The target is a CpXC domain-containing protein from Chloroflexota.

Target sequence: MIRVTCFRCRRRFELDPVWVGVELQRQRSRGKSPRHFQAHCPACRAINKISVDEMRKDLEAVSEAIAAALAQQEGAEPAPDSPQPSTAS

Starting nanobody, numbered sequentially along the chain: QVQLVESGGGSVQAGGSLRLSCAASGYTLRFLVTGWFRQAPGKEREGVAALRWNGRPTYYADSVKGRFTVSLDNAKNTVYLQMNSLKPEDTALYYCAASHYSVSDFYDPSVYQYWGQGTQVTVSA

This is the structural model for those sequences.
Amino acid sequence: MIRVTCFRCRRRFELDPVWVGVELQRQRSRGKSPRHFQAHCPACRAINKISVDEMRKDLEAVSEAIAAALAQQEGAEPAPDSPQPSTAS
Amino acid sequence: QVQLVESGGGSVQAGGSLRLSCAASGYTLRFLVTGWFRQAPGKEREGVAALRWNGRPTYYADSVKGRFTVSLDNAKNTVYLQMNSLKPEDTALYYCAASHYSVSDFYDPSVYQYWGQGTQVTVSA
């Protein structure tokens, strides 16, 4: 688990490193190179920016689970190789 | 694009049992927390039970402790609420909810990202 202390209200919350890894990979498939992951504080809604480099060990520890979660999503979208959002309708 | 669909509601006499199901489908189903809420007419939505997506229960409302059990089937992406020893006071529209974030306020509906449409539970005396 990736633990975050909100910089604004100091509430603690946790991120699933598998979910973070899947979301980062989706941004990369759209041609982005995110250096930070943006998470809204569930209490005060402030956007917390968490360094991808600082999460590297957490993401590497679950790399197989990230790959498995990405593979499970191949049937959920009609255009899986598009780097940009396609028309979903 | 996440959908939560409740089922298993219905009418039952006091003392009876029902099992609610919440099937999750769609894109990126990696939740950290999920829970059950209920809302009776004229009342605010209240937390009933919650668990982490690893199957560990984290919350039961005092009014349901010992009677309700929340559980998870990861293979089916389905959350269950087993309701035993039902009382007329349990009559409500029951909702499931989920979030990608883990929070300490499992009973607070405002911290959940996704909601189902609800299933009605009616308990007659």

All structures and changes in binding described here are computed predictions, not measurements.

What do R30S in CDR1 and T34M at the end of that loop do to the starting nanobody?

Result: The mutant comes out behind in the prediction, so the starting design remains the reference. It trades a positive charge for a small hydroxyl and lengthens side chain 34. Neither design settles convincingly on the target, so contacts cannot explain the difference.

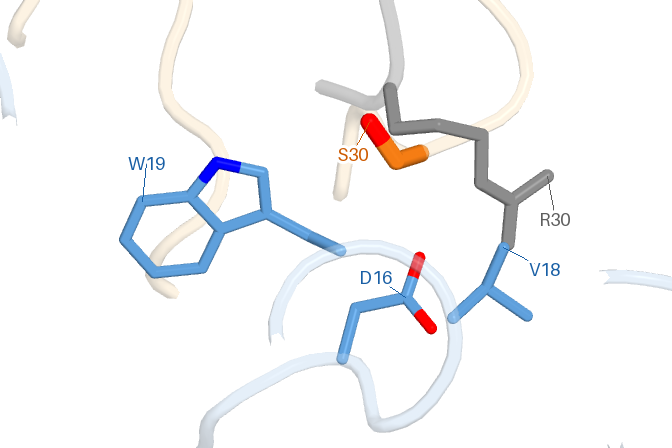
R30S near target Asp16, Val18 and Trp19, with the old side chain gray, the new one orange and target residues blue. Each close-up shows one of several predicted models, with close polar atoms joined by dashes; the text counts only contacts that most of the models share.

How does the nanobody respond to W53S in CDR2 with S104D in CDR3?

Result: The pair is predicted to be about neutral and is not kept. Removing a bulky aromatic ring and adding a negative charge leaves the binding position as uncertain as before.

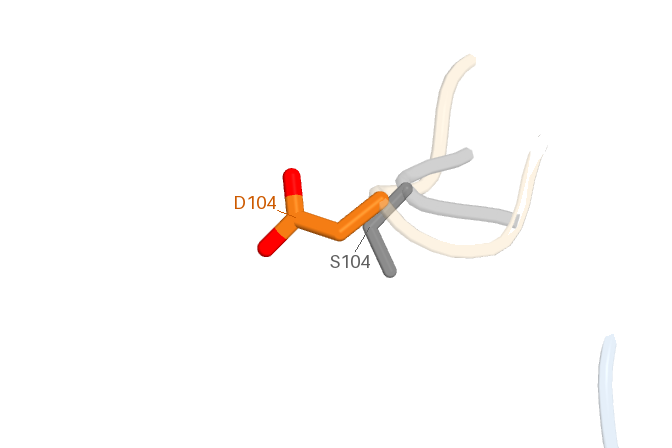
S104D, with no target residue close enough to draw.

What happens when Y27F in CDR1 accompanies Y101D, V103G and D105S in CDR3?

Result: This mutant is inferior to the reference by the score. CDR3 loses aromatic and aliphatic bulk and its acidic group moves, but there is no reliable complex in which to trace the cost.

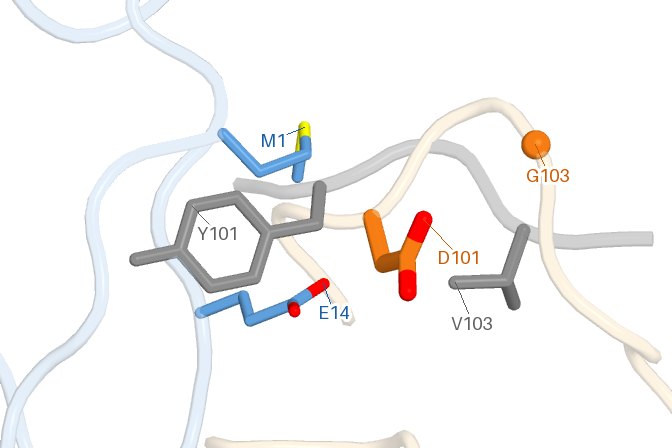
Y101D and V103G with target Met1 and Glu14, the old binder overlaid on the new pose.

How do T28I and R30I in CDR1 combine with S102R and D105N in CDR3?

Result: Together they are predicted to weaken binding. CDR1 becomes more hydrophobic and CDR3 more positive, and the nanobody's placement stays unresolved.

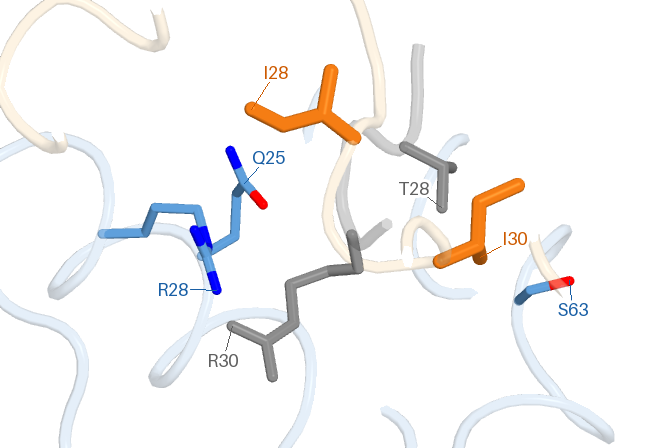
R30I and T28I with target Gln25, Arg28 and Ser63, the old binder overlaid on the new pose.

What follows from replacing a tyrosine in both CDR1 and CDR3, with Y27I and Y101S?

Result: By the model, the mutant is less likely to bind than the reference. Aromatic rings offer broad packing surfaces, but without a dependable structure neither loss can be tied to a contact.

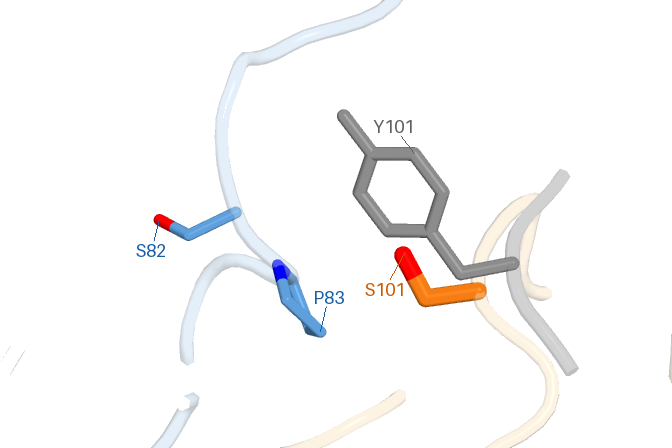
Y101S with target Ser82 and Pro83, the old binder overlaid on the new pose.

What is the effect of T28I and L32F in CDR1 alongside H100S and Y101D in CDR3?

Result: The combination is predicted to be deleterious. CDR1 gains hydrophobic bulk while neighboring rings in CDR3 give way to short polar groups. No trustworthy interface emerges.

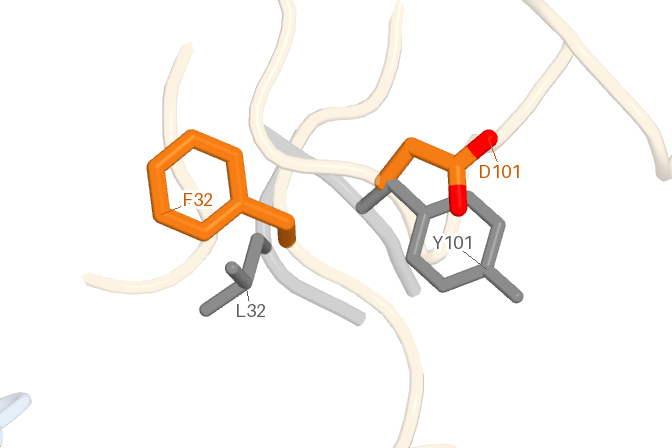
Y101D and L32F, the old binder overlaid on the new pose, with no target residue close enough to draw.

Where do W53I in CDR2 and H100Y in CDR3 leave the design?

Result: It falls behind the reference in the prediction. Binder position 53 stays hydrophobic and position 100 takes a larger ring, but where either would meet the target is unclear.

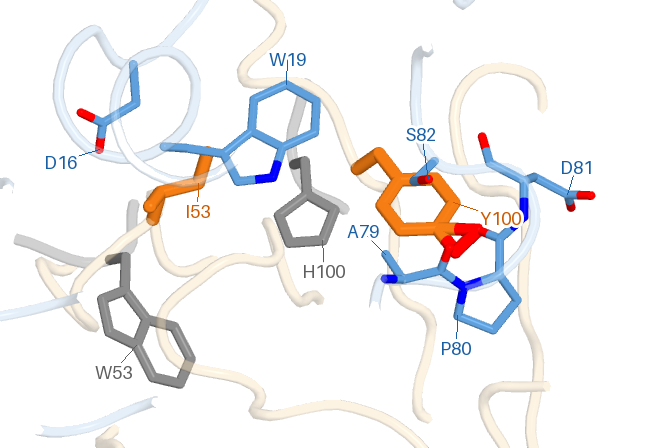
H100Y and W53I, with target residues including Asp16, Trp19 and Pro80.

How does CDR1 take Y27V together with R30K?

Result: Predicted binding weakens. Lysine preserves the charge of binder Arg30, while valine removes the ring of Tyr27. With the docking still uncertain, the two effects cannot be told apart.

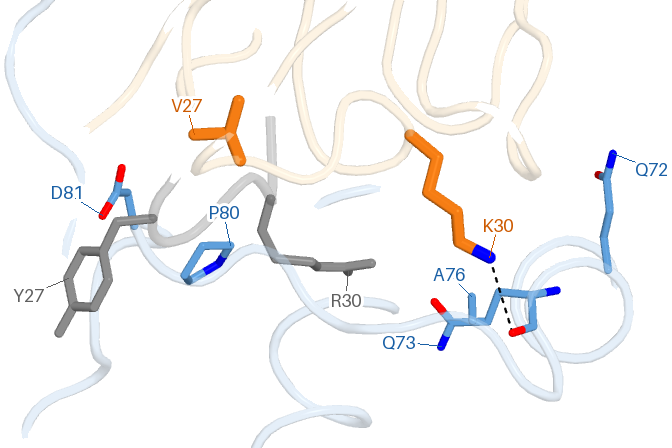
R30K and Y27V with target residues including Gln72, Gln73 and Asp81, the old binder overlaid on the new pose.

What comes of pairing R30S in CDR1 with H100N in CDR3?

Result: The score rates this mutant inferior. Both new side chains are smaller and uncharged, and the model offers no firm arrangement to explain the decline.

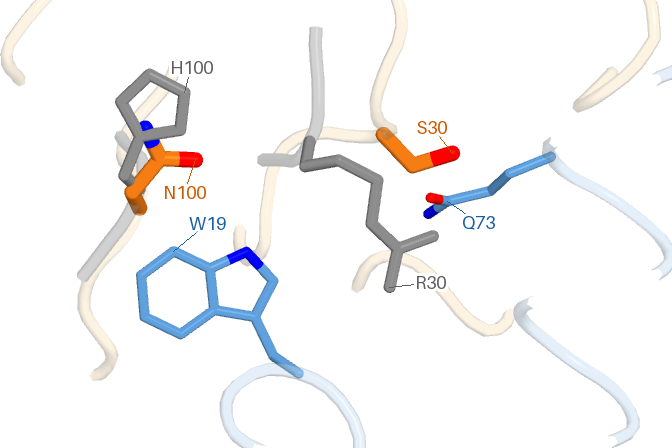
R30S and H100N with target Trp19 and Gln73, the old binder overlaid on the new pose.

What if all three loops change, with L32V in CDR1, R52Y in CDR2, and Y101N and S102D in CDR3?

Result: The model makes binding less likely. The substitutions shift the net charge toward negative and remove the ring at binder position 101, again without a well-defined complex.

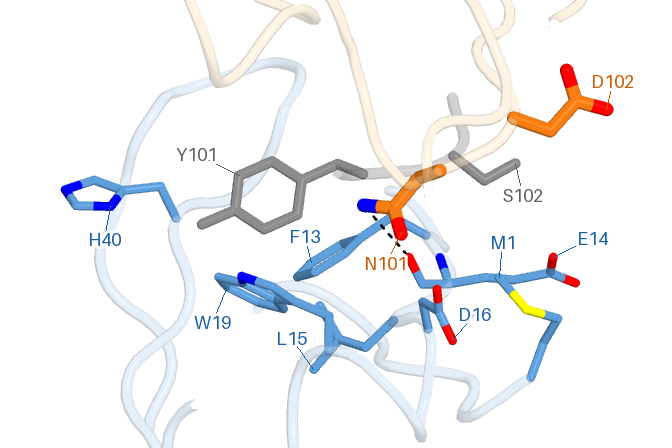
Y101N and S102D, with target residues including Phe13, Glu14, Asp16 and Trp19.

How do Y101R and V103I, both in CDR3, compare with the reference?

Result: They come out behind in the prediction. A flexible cation replaces an aromatic ring and a nearby hydrophobic side chain grows slightly, but no credible contacts account for the outcome.

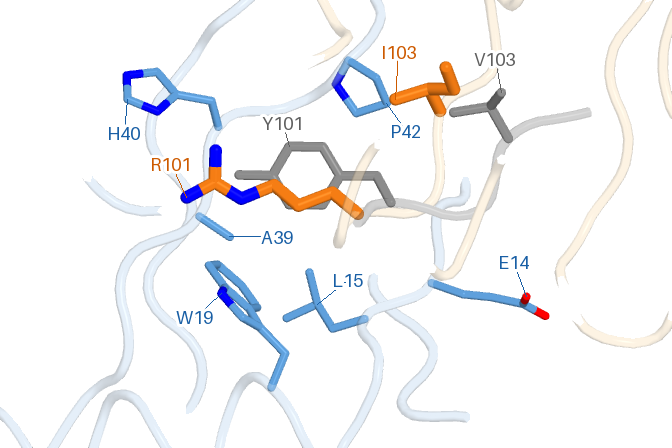
Y101R and V103I, with target residues including Glu14, Trp19, His40 and Pro42.

What does L32T in CDR1 do in company with Y101W in CDR3?

Result: This pair is predicted to be deleterious, and the starting design is still the reference. Binder position 101 stays aromatic while 32 becomes smaller and more polar. The fit remains too uncertain to implicate either.

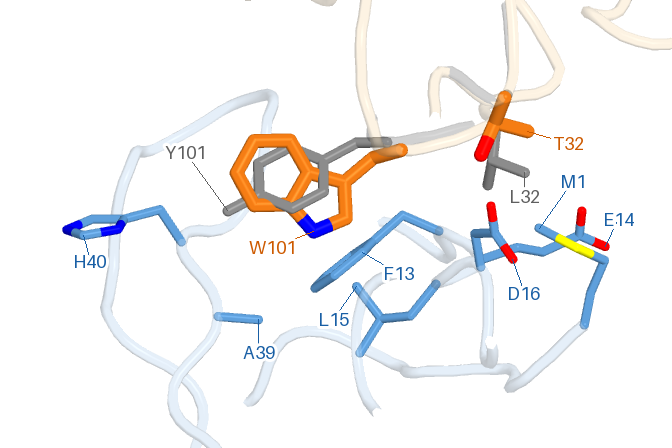
Y101W and L32T, with target residues including Met1, Phe13, Leu15 and His40.

How does the nanobody fare with G26R and T34M in CDR1 and S110G and V111L in CDR3?

Result: The mutant comes out far ahead in the prediction and becomes the reference, carrying all four substitutions forward. For the first time, the nanobody takes up a well-defined position on the target.

Binder Gly110 and Leu111 only graze Pro42 in a target loop, and Arg26 and Met34 make no consistent contact, so their direct interactions hardly explain such a gain. Glycine's backbone freedom and leucine's longer reach may let CDR3 settle, but no substitution is tested alone. T34M is also part of the earlier, unfavorable pairing with R30S.

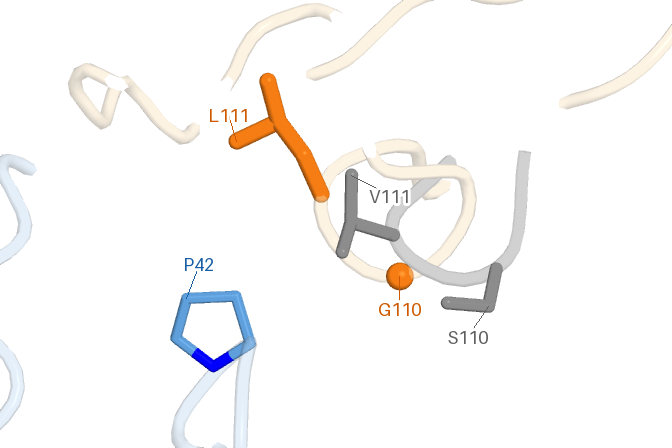
S110G and V111L beside target Pro42.

What happens on adding F31L in CDR1 and V103S in CDR3?

Result: The pair is predicted to strengthen binding, and this mutant is the new reference. Binder position 31 has no lasting target contact before or after. Val103 lies against Arg11 and Phe13 on a target strand, whereas the smaller Ser103 keeps only Phe13. A polar hydroxyl may suit the exposed backbone of this strand.

The nanobody also shifts. Its Leu29 moves from Val18 to Val22 in a target helix, its Arg30 rests against target Val18, and its Leu111 now sits properly on target Pro42. The salt bridge from binder Arg52 to target Glu14 is lost, so the new packing may outweigh that charge pair.

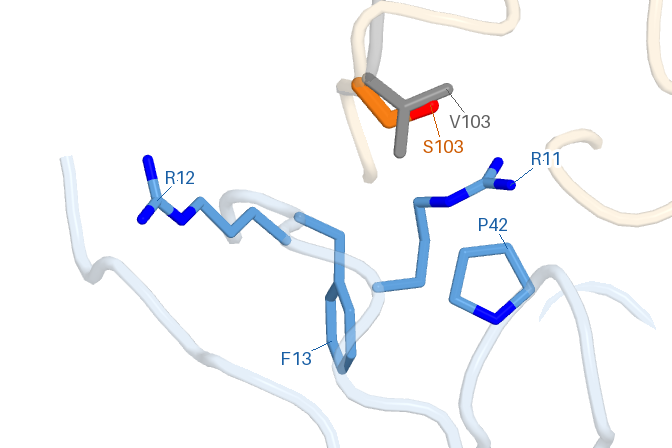
V103S with target Arg11, Arg12, Phe13 and Pro42.

What do W53S and R56G, both in CDR2, do to this reference?

Result: The mutant is superior by the score and takes over as the reference. Neither position engages the target consistently, with the old side chains or the new, so the benefit is probably indirect.

As the nanobody readjusts, its Leu29 reaches target Ala69 and its Ser103 forms a hydrogen bond to the backbone of target Arg12, which valine's side chain could not make. Binder Arg30 leaves target Val18. Trimming CDR2 may permit this fit. W53S is also in the earlier, roughly neutral mutant with S104D, so any benefit from it may depend on context.

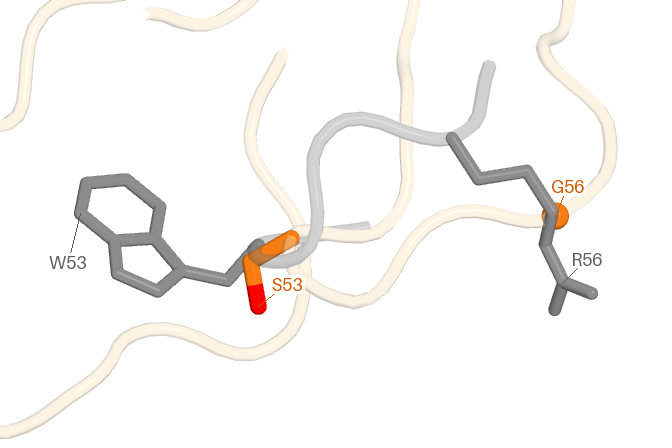
W53S and R56G, with no target residue close enough to draw.

How does the design respond to R30H in CDR1 with L111Y in CDR3?

Result: By the model it is far less likely to bind, and the reference stands. In the reference, binder Arg30 forms a salt bridge with Asp16 in a target loop, and Leu111 nestles against target Pro42. The mutant no longer has a dependable placement at all. Histidine is shorter than arginine and mostly uncharged, while tyrosine may be too bulky beside the proline. Either or both could be responsible.

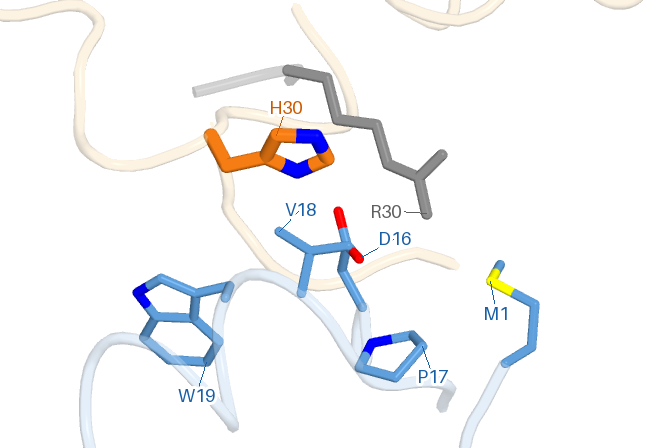
R30H with target Met1, Asp16, Pro17, Val18 and Trp19.

What is the outcome of N54S in CDR2 with H100Y, G110A and Y112M in CDR3?

Result: The set is predicted to be strongly deleterious and is dropped. Binder Tyr100 keeps the histidine's backbone hydrogen bond with target Asp16 and its packing on Trp19, and also leans on Asp16. Binder Ala110 touches target Pro42 but lacks the backbone hydrogen bond that Gly110 makes to target Arg45. Binder positions 54 and 112 have no stable contacts in either design.

The nanobody shifts, breaking the salt bridge from its Arg30 to target Asp16 and the bond from its Ser103 to target Arg12. Its Leu29 slips from target Val22 to Val18. The added packing seems a poor trade for these polar links, though no single substitution can be blamed.

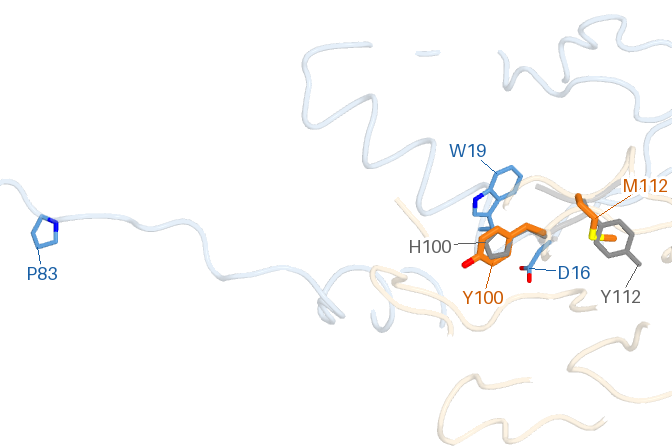
H100Y and Y112M with target Asp16, Trp19 and Pro83.

What happens when R26G in CDR1 and G110S in CDR3 restore two starting residues?

Result: The mutant lands far behind in the prediction, leaving the reference unchanged. Binder position 26 shows no persistent contact either way. Ser110 hydrogen-bonds to the backbone of target Pro42, in place of glycine's bond to target Arg45.

In the altered fit, binder His100 loses its backbone bond with target Asp16, and binder Gln113 leaves target Trp19. Binder Arg30 gains packing on target Val18 and Trp19, and Arg52 regains its salt bridge to target Glu14, apparently without compensating. Both alanine and serine at 110 lose the Arg45 bond, which suggests a preference for glycine, although neither is tested alone.

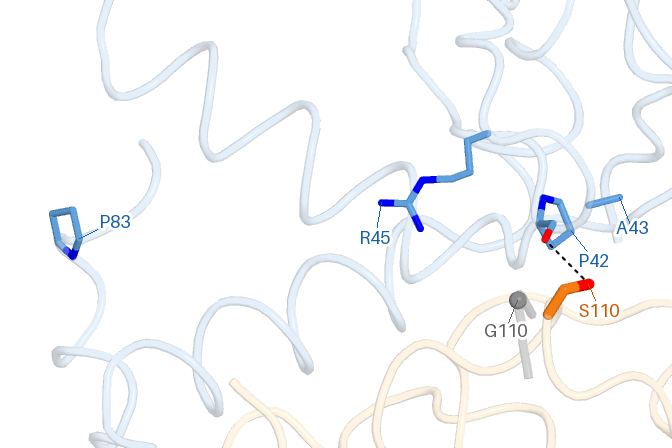
G110S with target Pro42, Ala43, Arg45 and Pro83.

How do L29S, R30S and L31F in CDR1 work with S103T in CDR3?

Result: They are predicted to weaken binding and are not kept. Binder Leu29 covers target Trp19, Val22 and Ala69, a hydrophobic helical patch, whereas Ser29 meets only Val18. Ser30 merely brushes target Asp16 and has no charge for a salt bridge. Binder position 31 still lacks a regular partner. Thr103 stays on target Phe13 but loses the bond to Arg12, despite retaining a hydroxyl.

With the accompanying shift, binder Leu32 gains target Leu15 and binder Tyr101 gains target Ala39. The lost hydrophobic cover and polar links plausibly matter more.

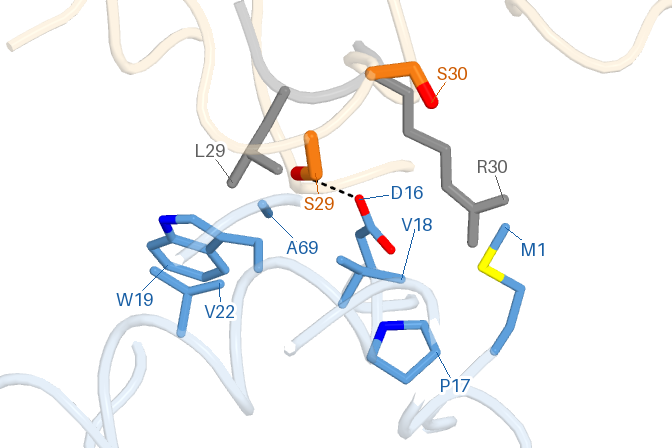
L29S and R30S, with target residues including Asp16, Val18, Trp19, Val22 and Ala69.

The best design overall carries G26R, F31L, T34M, W53S, R56G, V103S, S110G and V111L. It comes out far ahead of the start in the prediction, with a confidently modelled interface.

Final sequence: QVQLVESGGGSVQAGGSLRLSCAASRYTLRLLVMGWFRQAPGKEREGVAALRSNGGPTYYADSVKGRFTVSLDNAKNTVYLQMNSLKPEDTALYYCAASHYSSSDFYDPGLYQYWGQGTQVTVSA

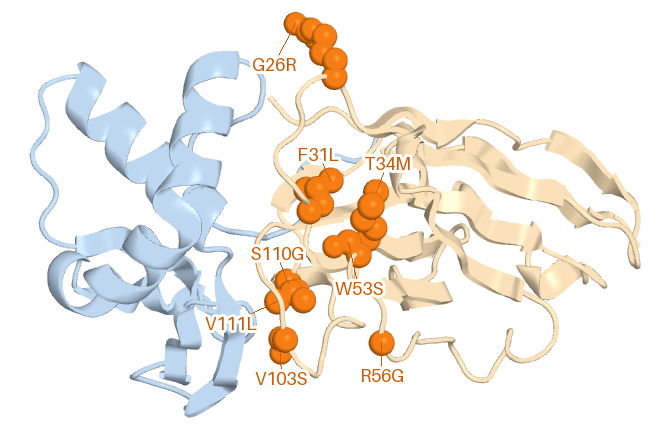
The whole final complex, with the target pale blue, the binder pale orange and side chains that differ from the start as orange spheres.

For this target, the predictions favor a CDR3 that follows the backbone from target Arg12 to Asp16. Binder His100 and Ser102 make backbone-to-backbone hydrogen bonds with target Asp16 and Glu14, and a small hydroxyl side chain at 103 bonds to Arg12. An aromatic residue at the center, binder Tyr101, packs among target Phe13, Leu15, Trp19, His40 and Pro42 and bonds to the His40 backbone. Binder His100 and Gln113 also lie against target Trp19.

Around this core, the model favors aliphatic side chains: Leu29 on the target's helical patch, Leu32 against target Met1 and Asp16, and Leu111 on target Pro42. It also favors complementary charges, binder Arg30 with target Asp16 and binder Asp105 with target Arg11, and glycine at 110 for the backbone bond to target Arg45.

The predictions discourage replacing binder Tyr101 or Arg30, shrinking Leu29, adding a side chain at 110 or placing a bulky ring at 111, and they do not reward regaining the salt bridge from binder Arg52 to target Glu14. Because every mutant combines substitutions, these preferences are inferences, least certain where no reliable complex is available.